Edits to an antibody Fv against a Leptospira metal-sensitive transcriptional regulator

Target, the regulator or possibly one domain of it: MDKKLESSKKIQDRLSRLEGHLKSVKRMVEEGKPCNDVIHQIAAVQAALSKVAKLMIEDHFSHSILAQTKSPELKTDLKEFMASIDNYFRTIH

Starting Fv: VH: QVQLQQSGAELVKPGASVKLSCKASGYSSTNSDVYWVKQRPGQGLEWIGEIDTDDGDTNFNEKFKSKATLTVDKSSSTAYMQLSSLTSEDSAVYYCTRGWYFTYWGQGTLVTVSA VL: DIQMTQSPASLSVSVGETVTITCRASENIDAELAWYQQKQGKSPQLLVYAIGLLKDGVPSRFSGSGSGTQYSLKINSLQSEDFGSYYCQHDDNDIYTFGGGTKLEIK

Modelled complex:
């Protein structure tokens, strides 16, 4: 089975779910829901989009970069680099 | 309008297998998955796994990967879950669900494993 | 991976009271958090999705909130039809984890 095609399906499913979520936020605005409640949901949609982008970046790293790397030492270094970047962004919030 | 009709209660012996069904009607969504959930008597909910009715691809809770087999018959809009090597721990109500955020639920199928 | 710890396990309350049920994640989670209600002898039903969005038809006395590791379902002015069990659920990249449940009983 084509791994790139499966990853694209999962990304598309997450985006389809987000379309539904965003549509619900639009309805909150139409119904005049409190601003604070709408802003909270906008932030939730933003966070979910960022997670989709992170998944796409990780998939690209795994399939295009790491998979093309033949040196075991370089593979380890690249994995540690990505883990360090991920940990850094989790820490500075 | 959306209905998930599940098969009837099962009384089975330890070591046997059982095959449960879930037939959808009126379902229209971009989410093509069917999800399965276990509930032991008086206890909480556990997600078992899911099957994509478009291509048969599955995803499992690791706890159930060797216990449950998921299949689908597209022509009848029916998903199946087979439970193998049954023990008393498998006695539960089993639900199928569909939709984003588990919107639609079947009525549940009671499986009782008794010697 | 991510564990959802729900509290309290059970609660005896009277009609008209306000109830808060808590769900704690073992690590920070995103907005993929839902709440389900299960009445005695019935299938679970979706109440709340994406932390605080009510499913159509759910009364406004229900509200969901939370961030980080701490999430809550609040029921204002409890009604007799609200007794039953409540479950939180998190979707961690297609791995679904339910909380242990909270049983609301009439006092």
């Amino acid at each position: 089975m084509d791994k790139k095609l499966e990853s694209s399906k999962k990304i598309q499913d997450r985006l389809s779910r987000l379309e539904g979520h965003l549509k619900s936020v639009k309805r909150m605005v139409e119904e005049g829901k409190p601003c604070n409640d709408v802003i909270h949901q906008i932030a939730a949609v933003q966070a979910a989009l960022s997670k989709v982008a992170k998944l796409m970046i990780e998939d690209h790293f795994s399939h295009s970069i790491l998979a093309q790397t033949k040196s075991p030492e370089l593979k380890t270094d690249l994995k540690e680099f990505m883990a360090s970047i991920d940990n850094y962004f989790r820490t500075i919030h | 309008q959306v209905q998930l009709q599940q098969s009837g209660a099962e009384l089975v012996k330890p070591g046997a297998s059982v095959k449960l069904s879930c037939k959808a009607s009126g379902y229209s969504s971009t989410n093509s998955d069917v999800y399965w959930v276990k509930q032991r008597p008086g206890q909480g909910l556990e997600w078992i796994g899911e099957i994509d009715t478009d291509d048969g691809d599955t995803n499992f809770n690791e706890k159930f990967k060797s216990k449950a087999t998921l299949t689908v018959d597209k022509s009848s809009s029916t998903a199946y879950m087979q439970l193998s090597s049954l023990t008393s721990e498998d006695s539960a109500v089993y639900y199928c669900t569909r939709g984003w955020y588990f919107t639609y639920w079947g009525q549940g199928t009671l499986v009782t494993v008794s010697a | 991976d991510i564990q959802m710890t729900q509290s309290p396990a059970s609660l005896s309350v009277s009609v008209g009271e306000t109830v808060t049920i808590t769900c704690r994640a073992s690590e920070n989670i995103d907005a993929e958090l839902a709440w389900y209600q299960q009445k005695q002898g019935k299938s679970p039903q979706l109440l709340v999705y994406a932390i605080g969005l009510l499913k159509d038809g759910v009364p406004s006395r229900f509200s969901g909130s939370g961030s980080g590791t701490q999430y809550s379902l609040k029921i204002n002015s409890l009604q007799s039809e609200d007794f039953g069990s409540y479950y939180c659920q998190h979707d961690d990249n297609d791995i679904y984890t339910f909380g242990g449940g909270t049983k609301l009983e009439i006092k």

The site is a helical surface with basic target residues (K9, K10, R14, R17, R27, K51), acidic ones (E6, D13), and a group of polar or nonpolar ones (S16, H21, S24, M28, Q41, A44, A47, A48). Numbering is sequential along each chain. All structures and binding effects are computed by a model, not measured. The starting Fv, which has no reliable pose on the target, is the first running best.

Round 1. Heavy-chain T30D+V34T+T103S is predicted to be neutral. None of the new side chains, two in CDR-H1 and one in CDR-H3, makes steady contact with the target, which may explain the lack of effect. The edits are not kept.

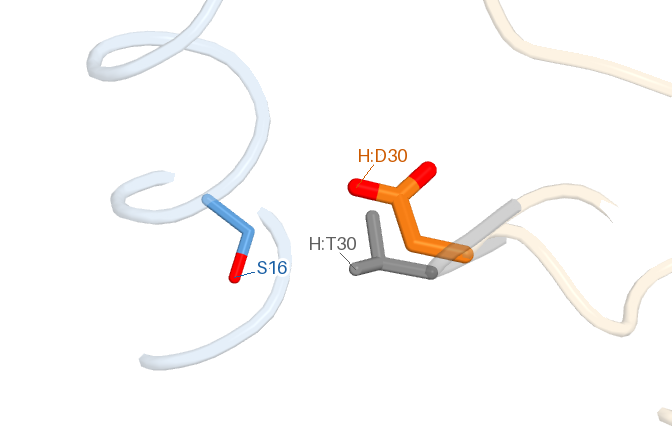
Heavy-chain T30D near target S16, with the old side chain in gray, the new one in orange and target residues in blue. In every panel, a dashed line is a polar contact in that particular model; the text goes by what most predictions agree on, which may be fewer bonds.

Round 2. With light-chain Y49L+D56Y+Y96A, predicted affinity falls. The edits remove aromatic rings from the framework and CDR-L3 and replace a CDR-L2 acid with tyrosine. Neither design has a reliable pose, so contacts cannot explain the decline.

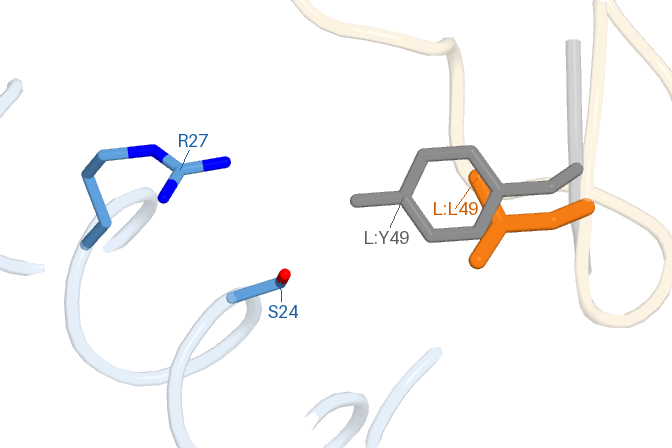
Light-chain Y49L with target S24 and R27.

Round 3. Light-chain D91N leaves predicted affinity about the same. Exchanging this CDR-L3 carboxylate for an amide preserves size and removes charge, but the pose stays unresolved and the edit is not kept.

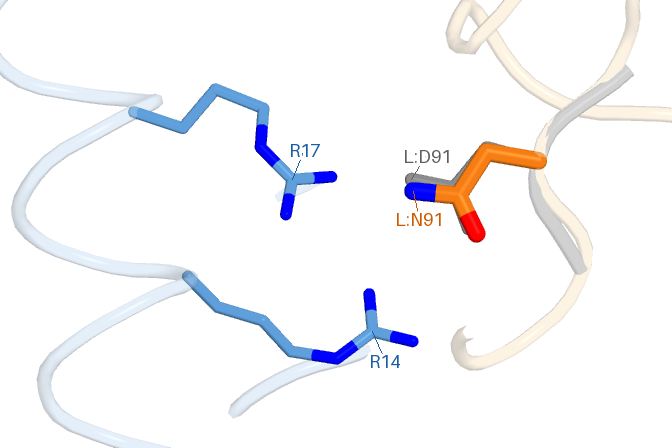
Light-chain D91N with target R14 and R17.

Round 4. Heavy-chain W100R with light-chain E32Y+D91Y underperforms in silico. CDR-H3 gains a positive charge while CDR-L1 and CDR-L3 each lose a negative one. That shift may suit a basic site poorly, although no dependable pose is available to check it.

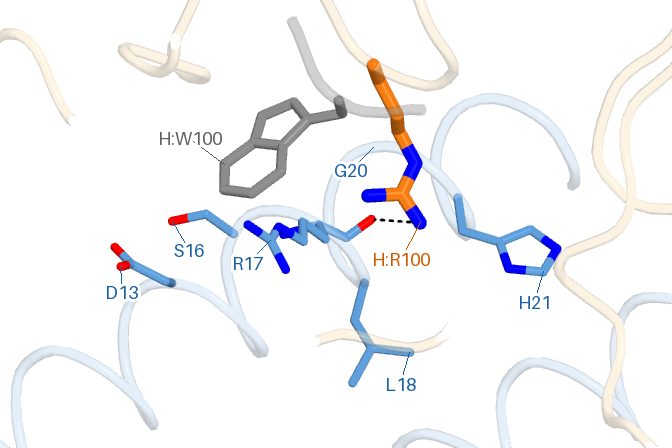
Heavy-chain W100R with target D13, R17, H21 and their neighbors.

Round 5. Predicted affinity is lower with heavy-chain W100H and light-chain L53S+D56E. The CDR-H3 ring becomes smaller, while in CDR-L2 a hydrophobic side chain turns polar and an acid lengthens. Placement remains uncertain, and the cause is unknown.

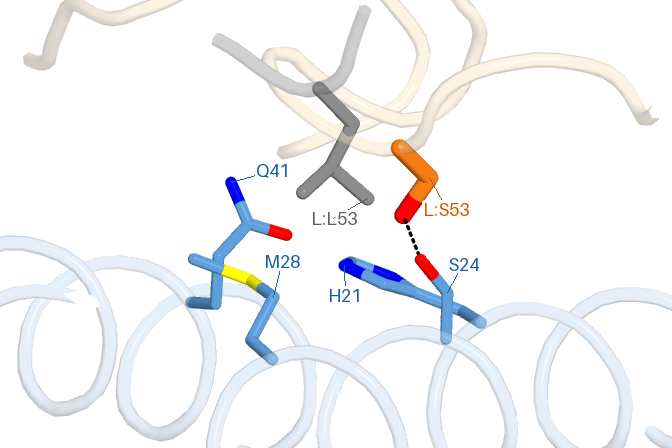
Light-chain L53S with target H21, S24, M28 and Q41.

Round 6. Light-chain N28E+D30T+G52K is predicted to be deleterious. It moves a negative charge along CDR-L1 and replaces a flexible CDR-L2 glycine with lysine. There are again no trustworthy contacts to interpret, and the starting Fv remains the running best.

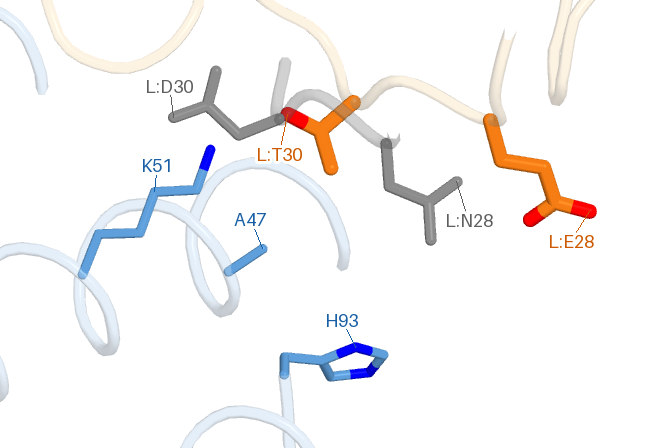
Light-chain N28E+D30T with target A47, K51 and H93.

Round 7. Heavy-chain Y101L with light-chain Y49F+Y96T decreases predicted affinity. Tyrosines are replaced in CDR-H3, the light-chain framework and CDR-L3, with only position 49 staying aromatic. Without a settled pose, the loss has no structural explanation.

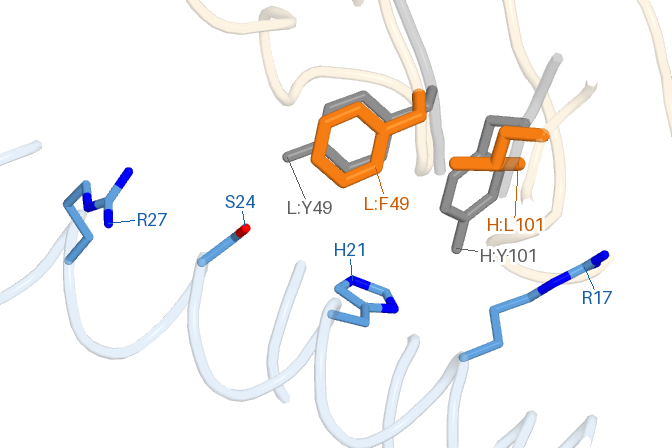
Light-chain Y49F and heavy-chain Y101L with target R17, H21, S24 and R27.

Round 8. Light-chain N93P outperforms the starting Fv in silico and becomes the running best. The Fv now takes a defined pose, with the CDR-L3 proline packed against target R14 and R17. Proline restricts the backbone and offers a nonpolar ring to the aliphatic parts of arginine side chains. It may also hold its acidic neighbors in place, since light-chain D91, D92 and D94 form salt bridges to target R17, R14 and K51 between them.

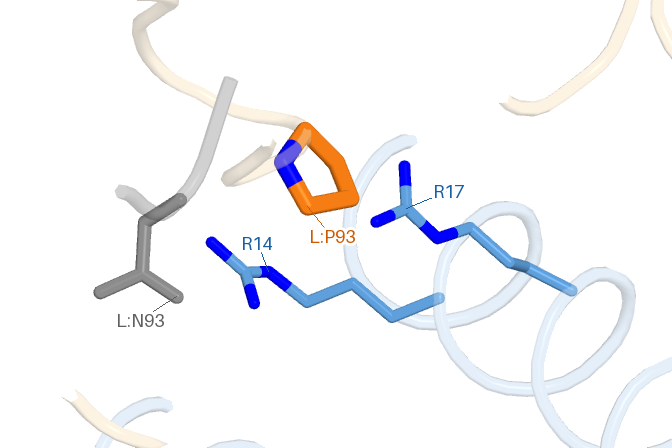
Light-chain N93P with target R14 and R17, the earlier binder superimposed on the variant's pose.

Round 9. Predicted affinity falls sharply with light-chain E27D+Y49E+L53D, and the defined pose is lost. In the running best, light-chain E27 has no steady contact, but framework Y49 hydrogen-bonds to target S24, and L53 in CDR-L2 packs against target M28 and Q41. Carboxylates are costly to bury and probably fit this uncharged patch poorly, despite the basic residues elsewhere.

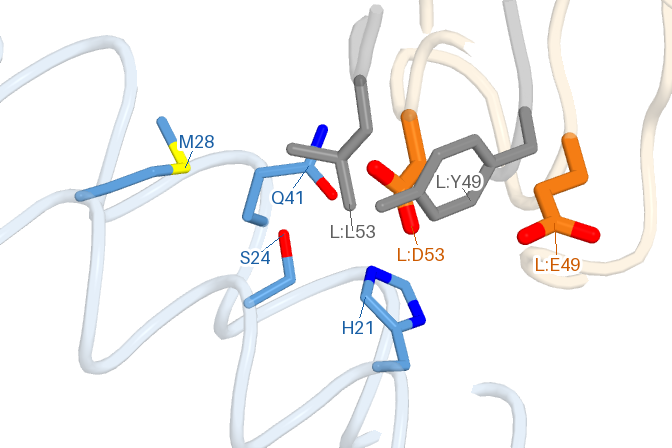
Light-chain Y49E+L53D with target H21, S24, M28 and Q41.

Round 10. Heavy-chain Y101N with light-chain L53E+D92W is predicted to be strongly deleterious. The variant has no reliable pose. It gives up heavy-chain Y101, which packs against and hydrogen-bonds to target R17, and light-chain D92, which forms salt bridges with target R14 and K51. It also puts an acid in place of the leucine beside target M28. Any of these could account for the loss.

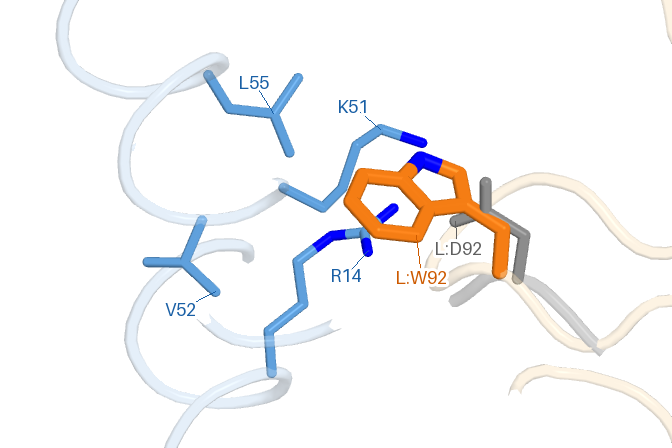
Light-chain D92W with target R14, K51, V52 and L55, the variant superimposed on the earlier design's pose.

Round 11. Heavy-chain D52E with light-chain E32Y+D91T lowers predicted affinity. Both light-chain acids had formed salt bridges with target R17. Y32 instead packs against target R17 and A48, and T91 holds R17 through hydrogen bonds alone. In CDR-H2, E52 keeps the salt bridge to target K9 but lies close to the like-charged target D13, and heavy-chain D33 loses its own bridge to K9. Poorer charge pairing is a plausible cause, though no edit is isolated.

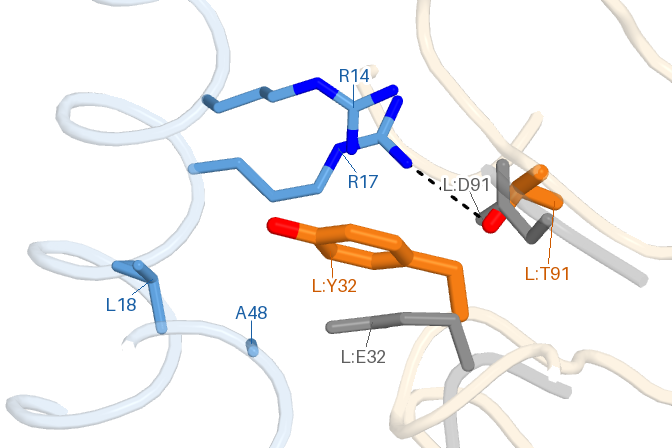
Light-chain E32Y+D91T with target R14, R17, L18 and A48.

Round 12. Light-chain E32T+A50S+D94E underperforms in silico, and its pose is uncertain. Threonine cannot reproduce the salt bridge from light-chain E32 to target R17. Serine adds a hydroxyl where light-chain A50 rests against target H21 and makes a backbone hydrogen bond to target Q41. Glutamate lengthens the acid that pairs with target R14. Removal of light-chain E32 is shared with rounds 4 and 11, which suggests, without proving, that this acid matters.

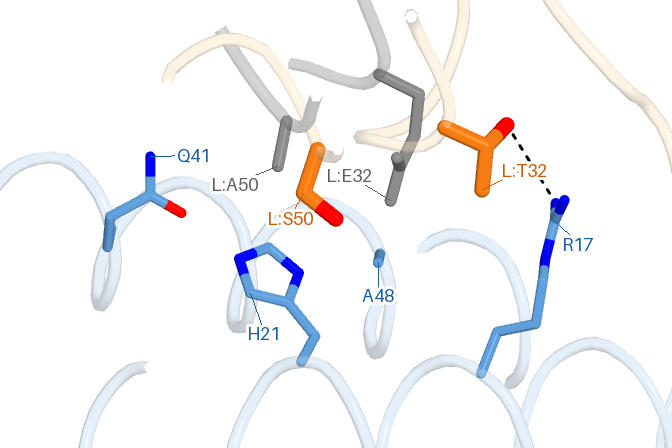
Light-chain E32T+A50S with target R17, H21, Q41 and A48.

Round 13. With light-chain I29R+Y49D+D92Y, predicted affinity is far lower, and no dependable pose remains. Light-chain I29 has no steady target contact, although an arginine there could disturb CDR-L1. The other edits echo rounds 9 and 10: an acid replaces the tyrosine bonded to target S24, and an aromatic ring replaces the aspartate bridging target R14 and K51. The repetition implicates both positions.

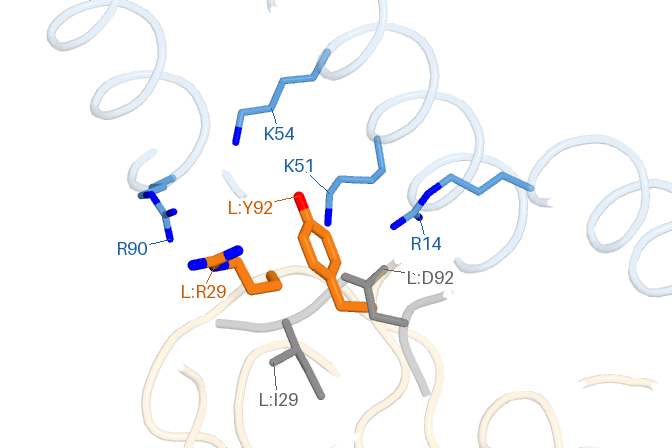
Light-chain I29R+D92Y with target R14, K51, K54 and R90, the variant superimposed on the earlier design's pose.

Round 14. Predicted affinity rises with heavy-chain D33Y+Y101H+T103A, and this variant becomes the running best. In CDR-H1, D33 had paired with target K9 but also sat close to target D13. Y33 gives up the salt bridge and replaces that repulsion with packing and a hydrogen bond to D13. In CDR-H3, H101 only grazes target R17, which the tyrosine had packed against and hydrogen-bonded to, and position 103 makes no steady contact in either form. The contacts point to D33Y as the likeliest contributor, but it is not tested alone.

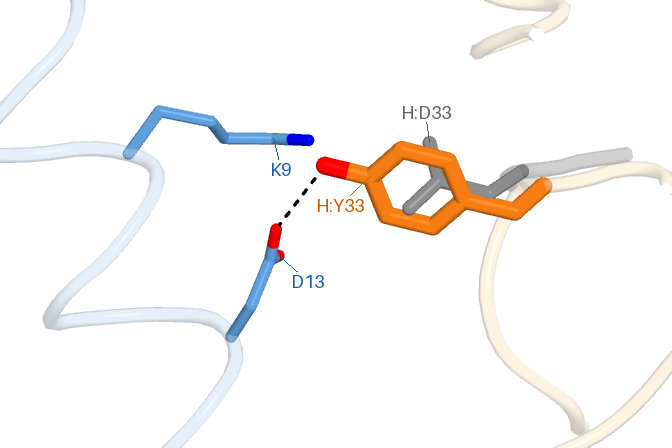
Heavy-chain D33Y with target K9 and D13.

Round 15. Heavy-chain W100D with light-chain I51A+D91N is predicted to be beneficial, and all three edits are carried forward. Heavy-chain W100 had packed against target D13 and R17, whereas the smaller D100 packs against R17 only. Light-chain N91 trades the salt bridge to that arginine for a hydrogen bond and keeps the backbone bond, while light-chain position 51 still lacks steady contact. Elsewhere, heavy-chain S32 gains a hydrogen bond to target K9 and heavy-chain D54 packs against it, although heavy-chain D52 now lies near target D13. Removing the bulky indole may let the heavy-chain loops settle differently, but the edits cannot be credited separately.

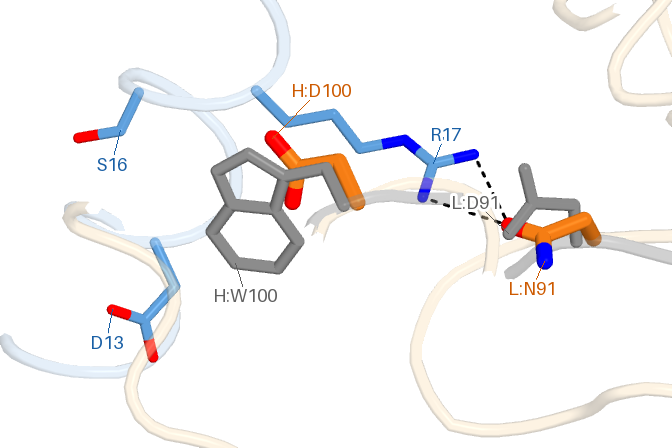
Heavy-chain W100D and light-chain D91N with target D13, S16 and R17.

Round 16. Light-chain N91G decreases predicted affinity. Glycine loses the hydrogen bonds from this position to target R17, including the backbone one, and the salt bridge from light-chain E32 to R17 also disappears. The asparagine therefore appears to help position the arginine for its other partners.

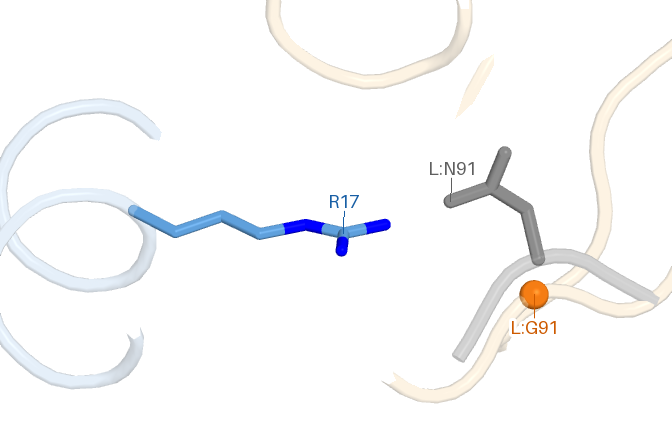
Light-chain N91G with target R17.

Round 17. Heavy-chain D100N is predicted to be neutral and is not kept. Asparagine packs against target R17 as aspartate does, though heavy-chain D54 no longer packs against target K9. Negative charge at position 100 thus seems unnecessary, consistent with a role for size in round 15.

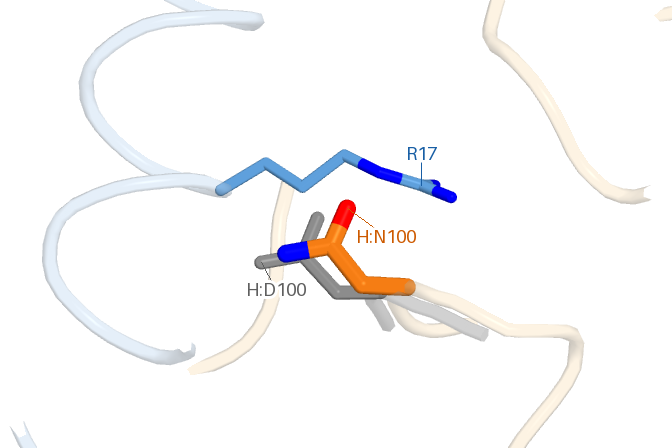
Heavy-chain D100N with target R17.

Round 18. Predicted affinity falls steeply with heavy-chain T30N and light-chain N91H+P93A. The heavy-chain edit removes only a marginal contact with target S16. In the light chain, H91 scarcely reaches target R17, and A93 still packs against target R14 but loses the proline's backbone hydrogen bond to R14 and its packing against R17. The hydrogen bond from heavy-chain H101 and the salt bridge from light-chain E32 to R17 are lost as well. Disruption around this arginine is the likely cause, in line with rounds 8 and 16.

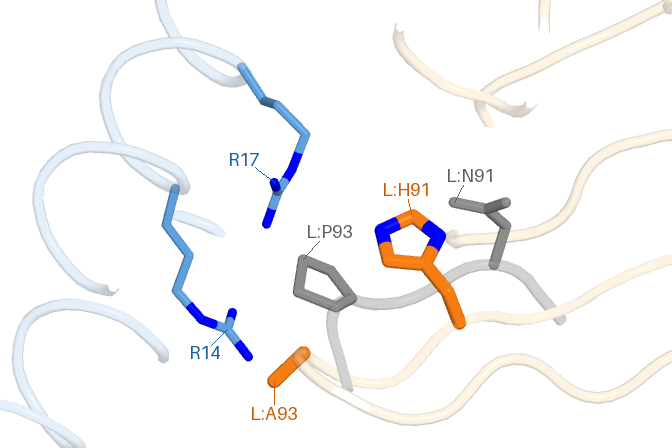
Light-chain N91H+P93A with target R14 and R17.

The best design overall is that of round 15, carrying heavy-chain D33Y+W100D+Y101H+T103A and light-chain I51A+D91N+N93P. Its predicted affinity is far higher than that of the starting Fv, and its interface is modelled with moderate confidence.

Final Fv: VH: QVQLQQSGAELVKPGASVKLSCKASGYSSTNSYVYWVKQRPGQGLEWIGEIDTDDGDTNFNEKFKSKATLTVDKSSSTAYMQLSSLTSEDSAVYYCTRGDHFAYWGQGTLVTVSA VL: DIQMTQSPASLSVSVGETVTITCRASENIDAELAWYQQKQGKSPQLLVYAAGLLKDGVPSRFSGSGSGTQYSLKINSLQSEDFGSYYCQHNDPDIYTFGGGTKLEIK

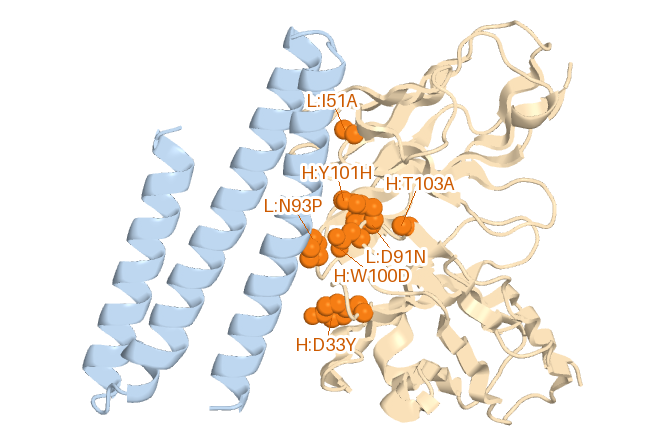
The final complex, with the target in pale blue, the binder in pale orange and side chains that differ from the start as orange spheres.

The predictions favor a binder built around target R14 and R17. Light-chain P93, which packs against both, has the clearest support from a single edit. Target R17 is further held by an acid at light-chain 32, a compact hydrogen-bonding residue at light-chain 91, and heavy-chain H101 and D100, the last replaceable by asparagine. Light-chain D92 pairs with target R14 and K51, and light-chain D94 with target K10 and R14. At the periphery, heavy-chain D52 and D54 pair with target K9, heavy-chain D57 with target K10, and light-chain D56 with target R27.

Negative charge is favored only where it meets a basic partner. Target D13 appears better served by a neutral hydrogen-bond donor such as heavy-chain Y33, and the patch of target H21, S24, M28 and Q41 by uncharged light-chain Y49, A50 and L53. The predictions disfavor glycine at light-chain 91 and, on the evidence of combined edits, acids at light-chain 49 or 53, aromatic rings at light-chain 92, and loss of light-chain E32 or P93.